# Mutating a minibinder against a Bacteroidota thioesterase

The target is a thioesterase from Bacteroidota, and the chain used here may be just one domain of the protein.

Target sequence: MDFRKNILKPFRLKIFFLQRMPLGFFAGLRVDKFNTNEAVVSLPFNTITKNPFKSVYFGAQAMAAELSTGVLAMDAVIDSKKPISMLVFDMKAHFSKKAVSRIRFTCEQGDEIRRAIQKAIDTKEGVTVEVQSIGTDEDGDVVSEFNYTWTFKLKSK

The site is a mostly helical surface near the N terminus. It presents the nonpolar residues Pro10, Phe11, Ile15, Leu18, Pro22, Phe25 and Phe26, alongside the positively charged Lys9, Arg12 and Lys14. The binder is a 92-residue minibinder that meets it with helices 2 and 3.

Starting binder sequence: RRLTEEEILEMFREALEEAVEELRKRGVSEETILRVATLTVYVFLSFFKEFQKEADSEDFDEDEYKEDVKEFALALAFFFLKLFFEEYRRRQ

The two are predicted to dock like this:
Amino acid sequence: MDFRKNILKPFRLKIFFLQRMPLGFFAGLRVDKFNTNEAVVSLPFNTITKNPFKSVYFGAQAMAAELSTGVLAMDAVIDSKKPISMLVFDMKAHFSKKAVSRIRFTCEQGDEIRRAIQKAIDTKEGVTVEVQSIGTDEDGDVVSEFNYTWTFKLKSK
Amino acid sequence: RRLTEEEILEMFREALEEAVEELRKRGVSEETILRVATLTVYVFLSFFKEFQKEADSEDFDEDEYKEDVKEFALALAFFFLKLFFEEYRRRQ
């Protein structure tokens, strides 16, 4: 099955979540856009995702943001046809507005991820790349910014 | 062509019956099957509008859709079975 095609189909995304990432299923994560360079993952503001202060829990935001970078990374690893490990090494977050609507997390660094993966293949060393996912609300305002440092390494097998 | 609500519900009913039969093959008790099936129904219904919307998509294929419904029901049933089974083990 084509990874990008499957992730964009709601039934198949839910199956992926139930098997691989159950928190994403129950948080109501959606993949709104996905190509080789850009992914948009959104989550609702509801009973499941709220915090005690009537806004979207930052952990749920972090999960959606990470997935927007993670689907680009997974897609790139699959396309490389090489046994590459991928891990999040580090994350940083900045919050600028209370999140009280559906939030869309956009990462536009798929090309940069693919270059890092190729470098890991070529050098056979671990390679890191820092990518950003920006969360916007229904008013179009930025509510949060997440930076994830991914590490990629060709497996020695 | 657009699926009616009744057609989608019938696909789900068939999918649920197949998932239940698979649980029986694995020796799952009828009481556990009832609990898993009940949870599966509630979750499917909570996403019903989204599933209707997918049936209206540009690349809709009825055979693929029917298979996706079956795979979803099975995935959800096994998820709940695993959750219930792990809880049972911890209490012993």

Every structure and outcome here is a computed prediction, untested by experiment. Each mutant is made from, and compared with, the best design so far, called the parent sequence. Mutations are always in the binder.

## Polar contacts and outlying positions

Glu50 to Ile is predicted to render the binder far less sticky toward the target. In helix 2, Glu50 rests against target Pro10 and forms a salt bridge with target Lys14. Isoleucine keeps the proline contact but has no charge to offer the lysine, which suggests that a polar side chain suits this spot better than a greasy one.

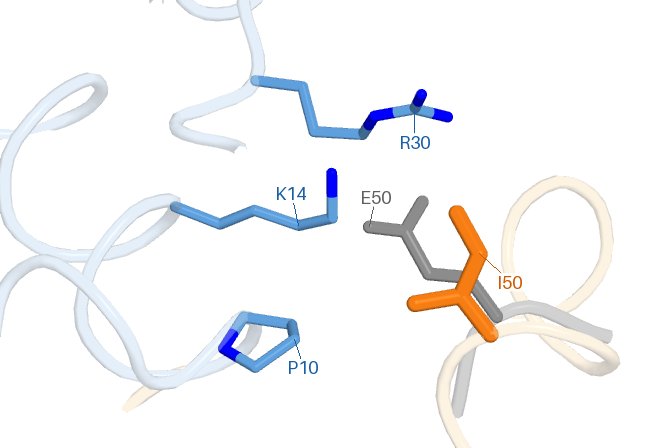
Glu50 to Ile near target Pro10, Lys14 and Arg30, with the old side chain in gray, the new one in orange and the target's residues in blue. Here and below, any dashes link polar atoms that lie close in one sampled model; the discussion ignores those that don't recur across predictions.

The mutant combining Phe48 to Val, Lys82 to Arg and Arg91 to Leu performs better than the parent sequence in the prediction. Positions 48 and 91 have no consistent target contact before or after. In helix 3, Arg82 makes a hydrogen bond to the backbone of target Leu18 that the lysine did not, while Glu50 lets go of target Pro10. The new bond is a possible cause, but this mutant cannot separate the three mutations. All are carried forward.

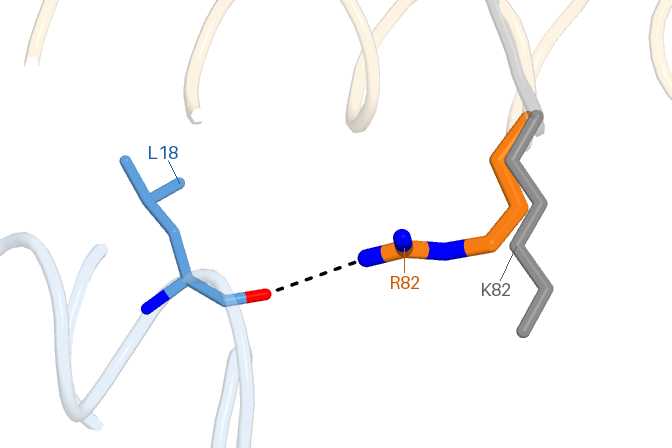
Lys82 to Arg beside target Leu18.

Phe60 to Gly seems to hurt predicted binding badly. Neither side chain at this loop position holds on to the target, yet contacts shift elsewhere. Ala75 gains target Ile15, but Phe44 leaves target Phe11, Asp59 loses its salt bridge to target Lys9, and Asp68 stops packing against target Arg12. Glycine may loosen the loop that positions the two helices. Phe60 stays.

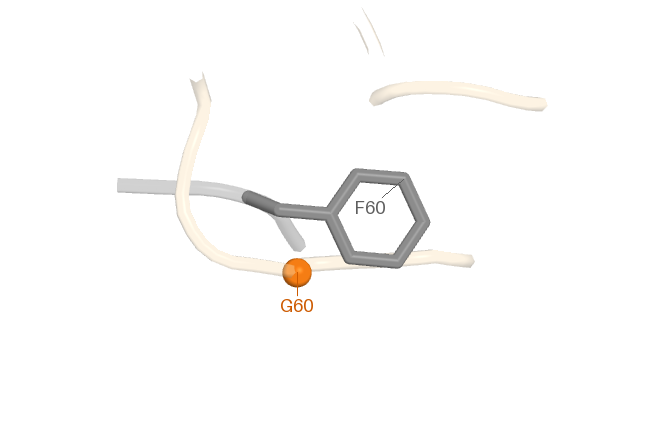
Phe60 to Gly, with the old binder laid onto the new pose and no target residue near enough to draw.

The mutant with Glu50 to Gln, Glu54 to Lys and Asp68 to Trp is predicted to bind much worse. In the parent sequence, Glu50 pairs with target Lys14. Glu54 lies against target Pro10 and Phe11 and hydrogen-bonds to the latter's backbone, while Asp68 touches target Phe11 and pairs with target Arg12. The mutant cannot be placed reliably, so its contacts are unknown. Removing three acids and adding a lysine plausibly clashes with this positive patch, though no single mutation can be blamed.

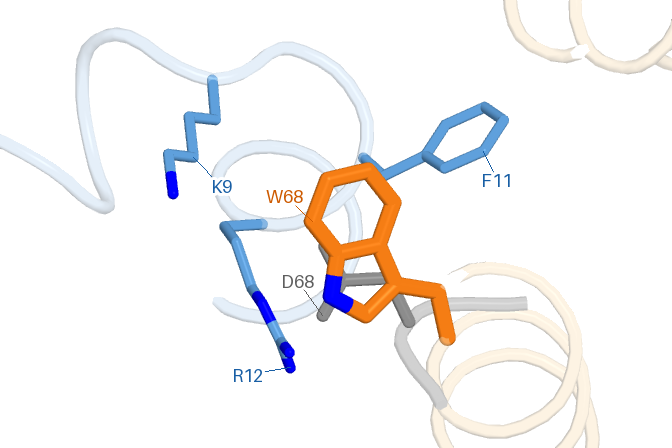
Asp68 to Trp with target Lys9, Phe11 and Arg12.

Arg82 to Lys likely makes the binder neither tighter nor looser in the model. This reversal removes the hydrogen bond to the backbone of target Leu18 at no clear cost. That bond alone is therefore unlikely to explain the earlier gain, and reversing one mutation is a useful way to test such a story. The parent sequence keeps Arg82.

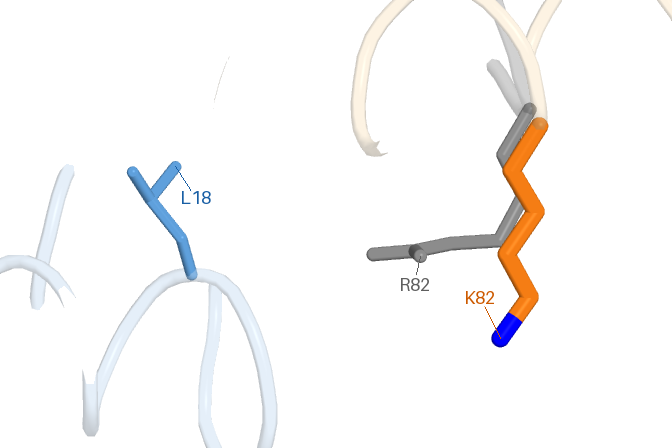
Arg82 to Lys beside target Leu18.

## The surfaces facing target Leu18 and Phe11

Leu76 to Asp is predicted to reduce affinity for the target. Leu76, in helix 3, nestles against target Leu18. Aspartate only grazes it, and neighboring Ala75 loses its own contact with that leucine. A short, charged side chain is probably a poor partner for this nonpolar surface, so Leu76 is retained.

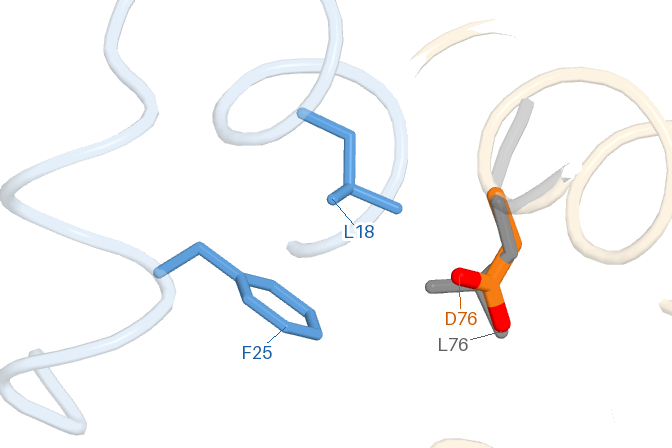
Leu76 to Asp with target Leu18 and Phe25.

Phe51 to Trp renders the binder stickier toward the target, according to the prediction. Phe51, in helix 2, touches target Phe11 and Lys14, whereas tryptophan keeps only Phe11. Its neighbors also rearrange: Phe47 and Glu50 now meet target Phe11, Phe44 leaves it, and Glu54 gives up its backbone hydrogen bond and its packing against target Pro10. The larger ring may make a snugger seat for the target's phenylalanine. Trp51 joins the parent sequence.

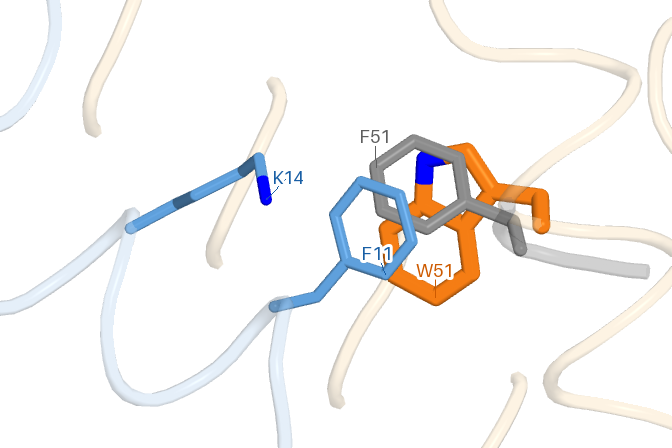
Phe51 to Trp with target Phe11 and Lys14.

Trp51 to Glu gives a mutant expected to perform far worse than the parent sequence. Glutamate still touches target Phe11, and it adds a hydrogen bond to that residue's backbone and a salt bridge with target Lys14. However, Phe47 and Glu50 come away from Phe11 as Phe44 returns to it. The new polar bonds apparently cannot replace a broad ring, perhaps because burying a charge means stripping away its water.

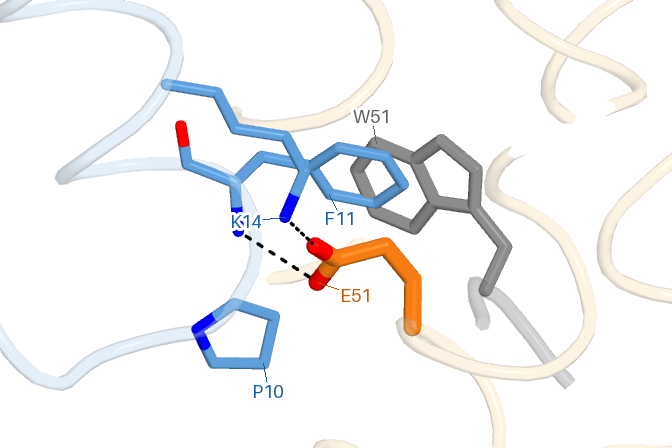
Trp51 to Glu with target Pro10, Phe11 and Lys14.

Phe47 to Ala appears to hurt predicted binding severely. From helix 2, Phe47 spans target Phe11, Lys14 and Phe25, and alanine reaches none of them. Glu50 also loses target Phe11, and Ala75 loses target Leu18. Contacts gained by Glu54, Glu64 and Tyr65 do not compensate, which suggests that the ring fills a central space in the interface. Phe47 stays.

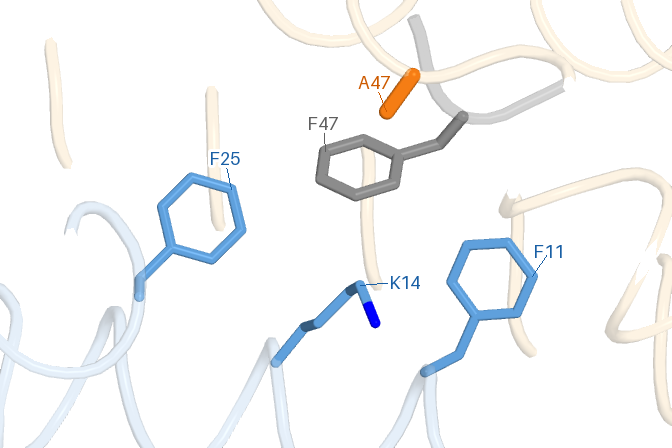
Phe47 to Ala with target Phe11, Lys14 and Phe25.

## The rim of the interface

The Glu71 to Asp mutant is predicted to bind about as well as the parent sequence. Both acids only brush target Ile15 from helix 3, so shortening the side chain keeps the charge and gives up little. With nothing gained, Glu71 remains.

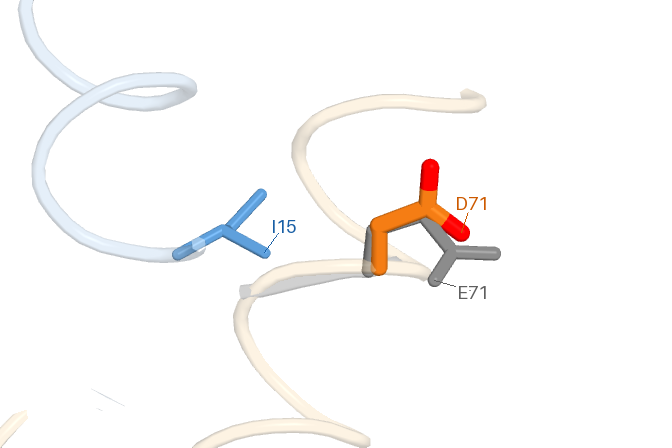
Glu71 to Asp beside target Ile15.

Together, Glu54 to Arg, Glu71 to Gln and Leu76 to Asn likely make a looser binder in the model. Glu54 only skims target Lys9 and Pro10. Arginine packs against both and hydrogen-bonds to the Pro10 backbone, but it brings a positive charge close to target Lys9 and Arg12. Gln71 stays marginal at target Ile15, Asn76 nearly loses target Leu18, and Phe72 leaves target Lys14. Charge repulsion and weaker packing at position 76 could each contribute.

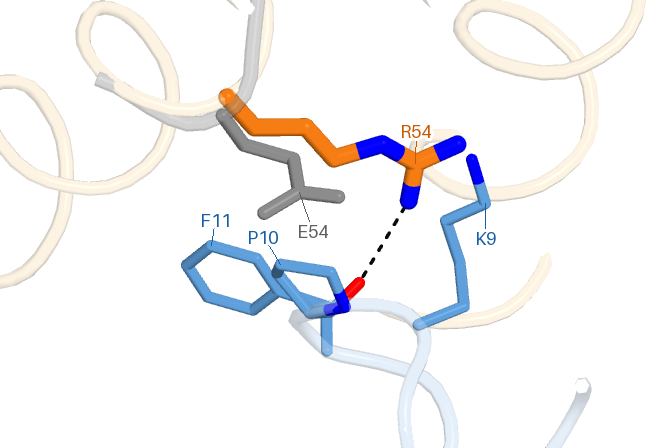
Glu54 to Arg with target Lys9, Pro10 and Phe11.

Phe85 to Glu is predicted to preserve affinity for the target. Neither residue makes a lasting target contact from this part of helix 3, which may be why such a drastic chemical change passes unnoticed. The mutation is not carried forward.

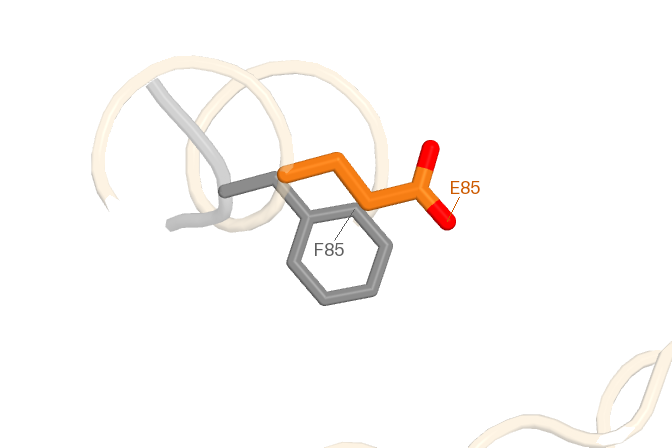
Phe85 to Glu, with no target residue near enough to draw.

## Across helices 2 and 3

Val43 to Leu, Phe47 to Ala and Trp51 to Tyr are together predicted to render the binder less sticky. Leu43 touches target Phe25 as valine did, Ala47 again loses the ring's contacts, and Tyr51 meets target Lys14 as well as Phe11. Glu54 gains a salt bridge with that lysine, while Arg82 loses its hydrogen bond. The setback is milder than with Phe47 to Ala alone, so the other mutations may partly compensate, but their roles cannot be separated.

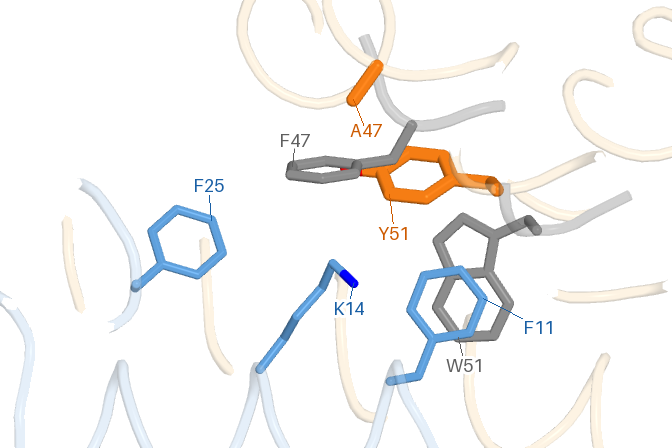
Phe47 to Ala and Trp51 to Tyr with target Phe11, Lys14 and Phe25.

The mutant with Trp51 to Tyr, Asp56 to Gly and Glu71 to Asp is computed to perform far worse than the parent sequence. Tyr51 still touches target Phe11, but Phe47 and Glu50 leave it while Tyr65 and Asp68 move in. Position 56 has no stable target contact either way, and Asp71 still just brushes target Ile15. Since Asp71 was neutral alone, suspicion falls on the smaller ring, on glycine destabilizing helix 2, or on both.

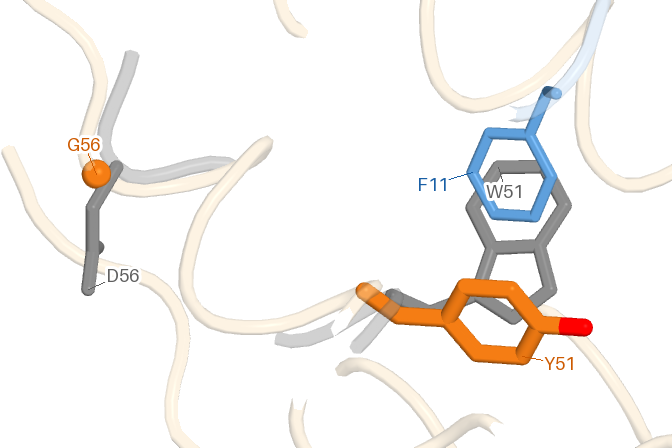
Trp51 to Tyr and Asp56 to Gly, with target Phe11.

Combining Glu54 to Gln, Ala75 to Val and Phe79 to Gln seems to hurt predicted binding sharply. Gln54 settles against target Pro10 and Phe11, and Val75 trades target Ile15 for Gln19 while keeping Leu18. In helix 3, Phe79 covers target Leu18, Pro22 and Phe26. Glutamine retains only Leu18, adding a hydrogen bond to its backbone, and Phe72 loses target Phe25. Uncovering this nonpolar patch is a plausible cause, although Phe79 is not tested alone.

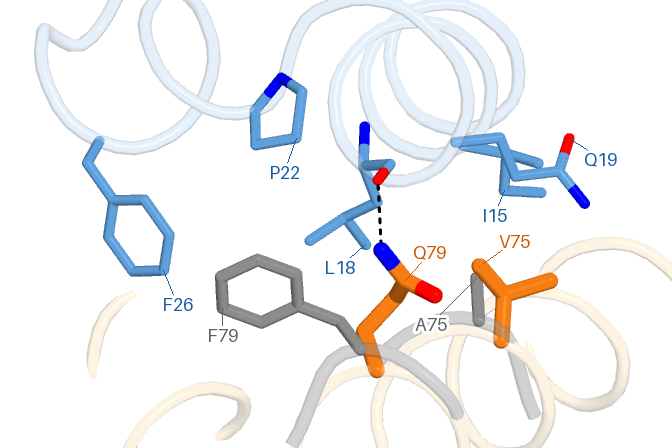
Phe79 to Gln and Ala75 to Val with target Ile15, Leu18, Gln19, Pro22 and Phe26.

The mutant with Phe47 to Met, Phe72 to Met and Leu76 to Glu is expected to bind much worse. Met47 keeps target Lys14 and Phe25 but loses Phe11. Phe72, in helix 3, reaches target Phe11, Lys14, Ile15, Leu18 and Phe25, and methionine misses the last two. Glu76 still lies against target Leu18, but sets a charge beside it. Flexible methionines may fill the space less well than flat rings, and the glutamate may add to the cost.

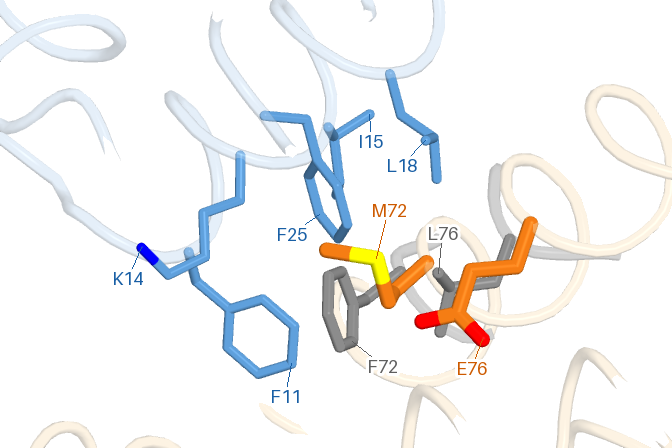
Phe72 to Met and Leu76 to Glu with target Phe11, Lys14, Ile15, Leu18 and Phe25.

Asp68 to Trp, Phe72 to Gln and Phe79 to Leu together likely make a far looser binder in the model. The mutations remove the acid paired with target Arg12 and both helix 3 rings that cover target Leu18 and its surroundings. No trustworthy bound arrangement emerges, so the new contacts cannot be read. Both mutants containing Trp68 end this way, but each carries other substantial changes.

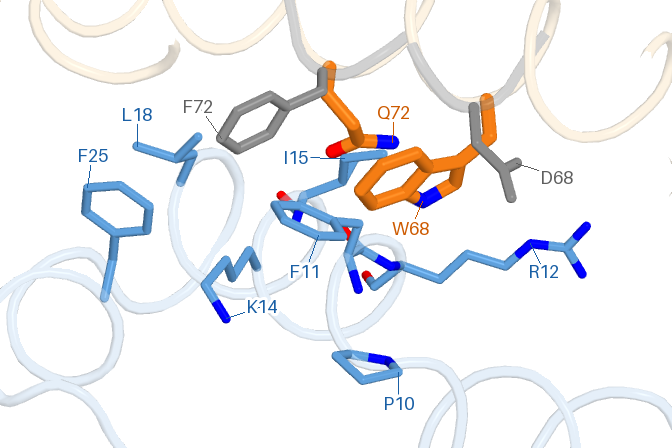
Phe72 to Gln and Asp68 to Trp, laid onto the earlier design's pose, with target Pro10, Phe11, Arg12, Lys14, Ile15, Leu18 and Phe25.

## The complete interface

The best design overall carries Phe48 to Val, Phe51 to Trp, Lys82 to Arg and Arg91 to Leu. It is predicted to bind better than the starting design, and its interface is modelled with confidence.

Final binder sequence: RRLTEEEILEMFREALEEAVEELRKRGVSEETILRVATLTVYVFLSFVKEWQKEADSEDFDEDEYKEDVKEFALALAFFFLRLFFEEYRRLQ

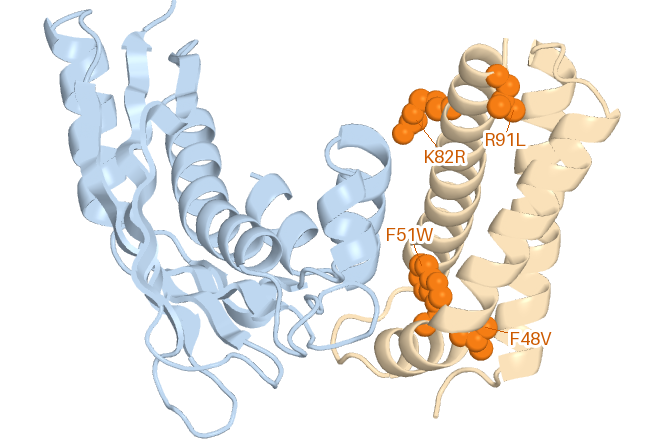
The whole final complex, with the target in pale blue, the binder in pale orange and the side chains that differ from the start as orange spheres.

The predictions favor a nonpolar, largely aromatic center. Binder Trp51 sits against target Phe11, and Phe47 links that residue to target Lys14 and Phe25. Phe72 spans the middle of the site, and Phe79 covers the end at target Pro22 and Phe26, although the evidence for these two comes only from combined mutations. Smaller nonpolar residues complete the surface, with Val43 against target Phe25, and Ala75 and Leu76 against target Leu18.

Around the center, the predictions favor acids facing the target's positive charges: Asp59 pairs with target Lys9, and Glu64 and Asp68 with target Arg12. Glutamate is also preferred to isoleucine at position 50, though its salt bridge is absent from the final model. Positions 71, 82 and 85 tolerate the substitutions tried singly.

The changes to avoid, by these predictions, are shrinking the central rings, putting a charge at position 51 or a polar residue at 76, and probably adding positive charge at 54. Replacing Phe60 with glycine is also disfavored, even though that residue makes no steady contact with the target.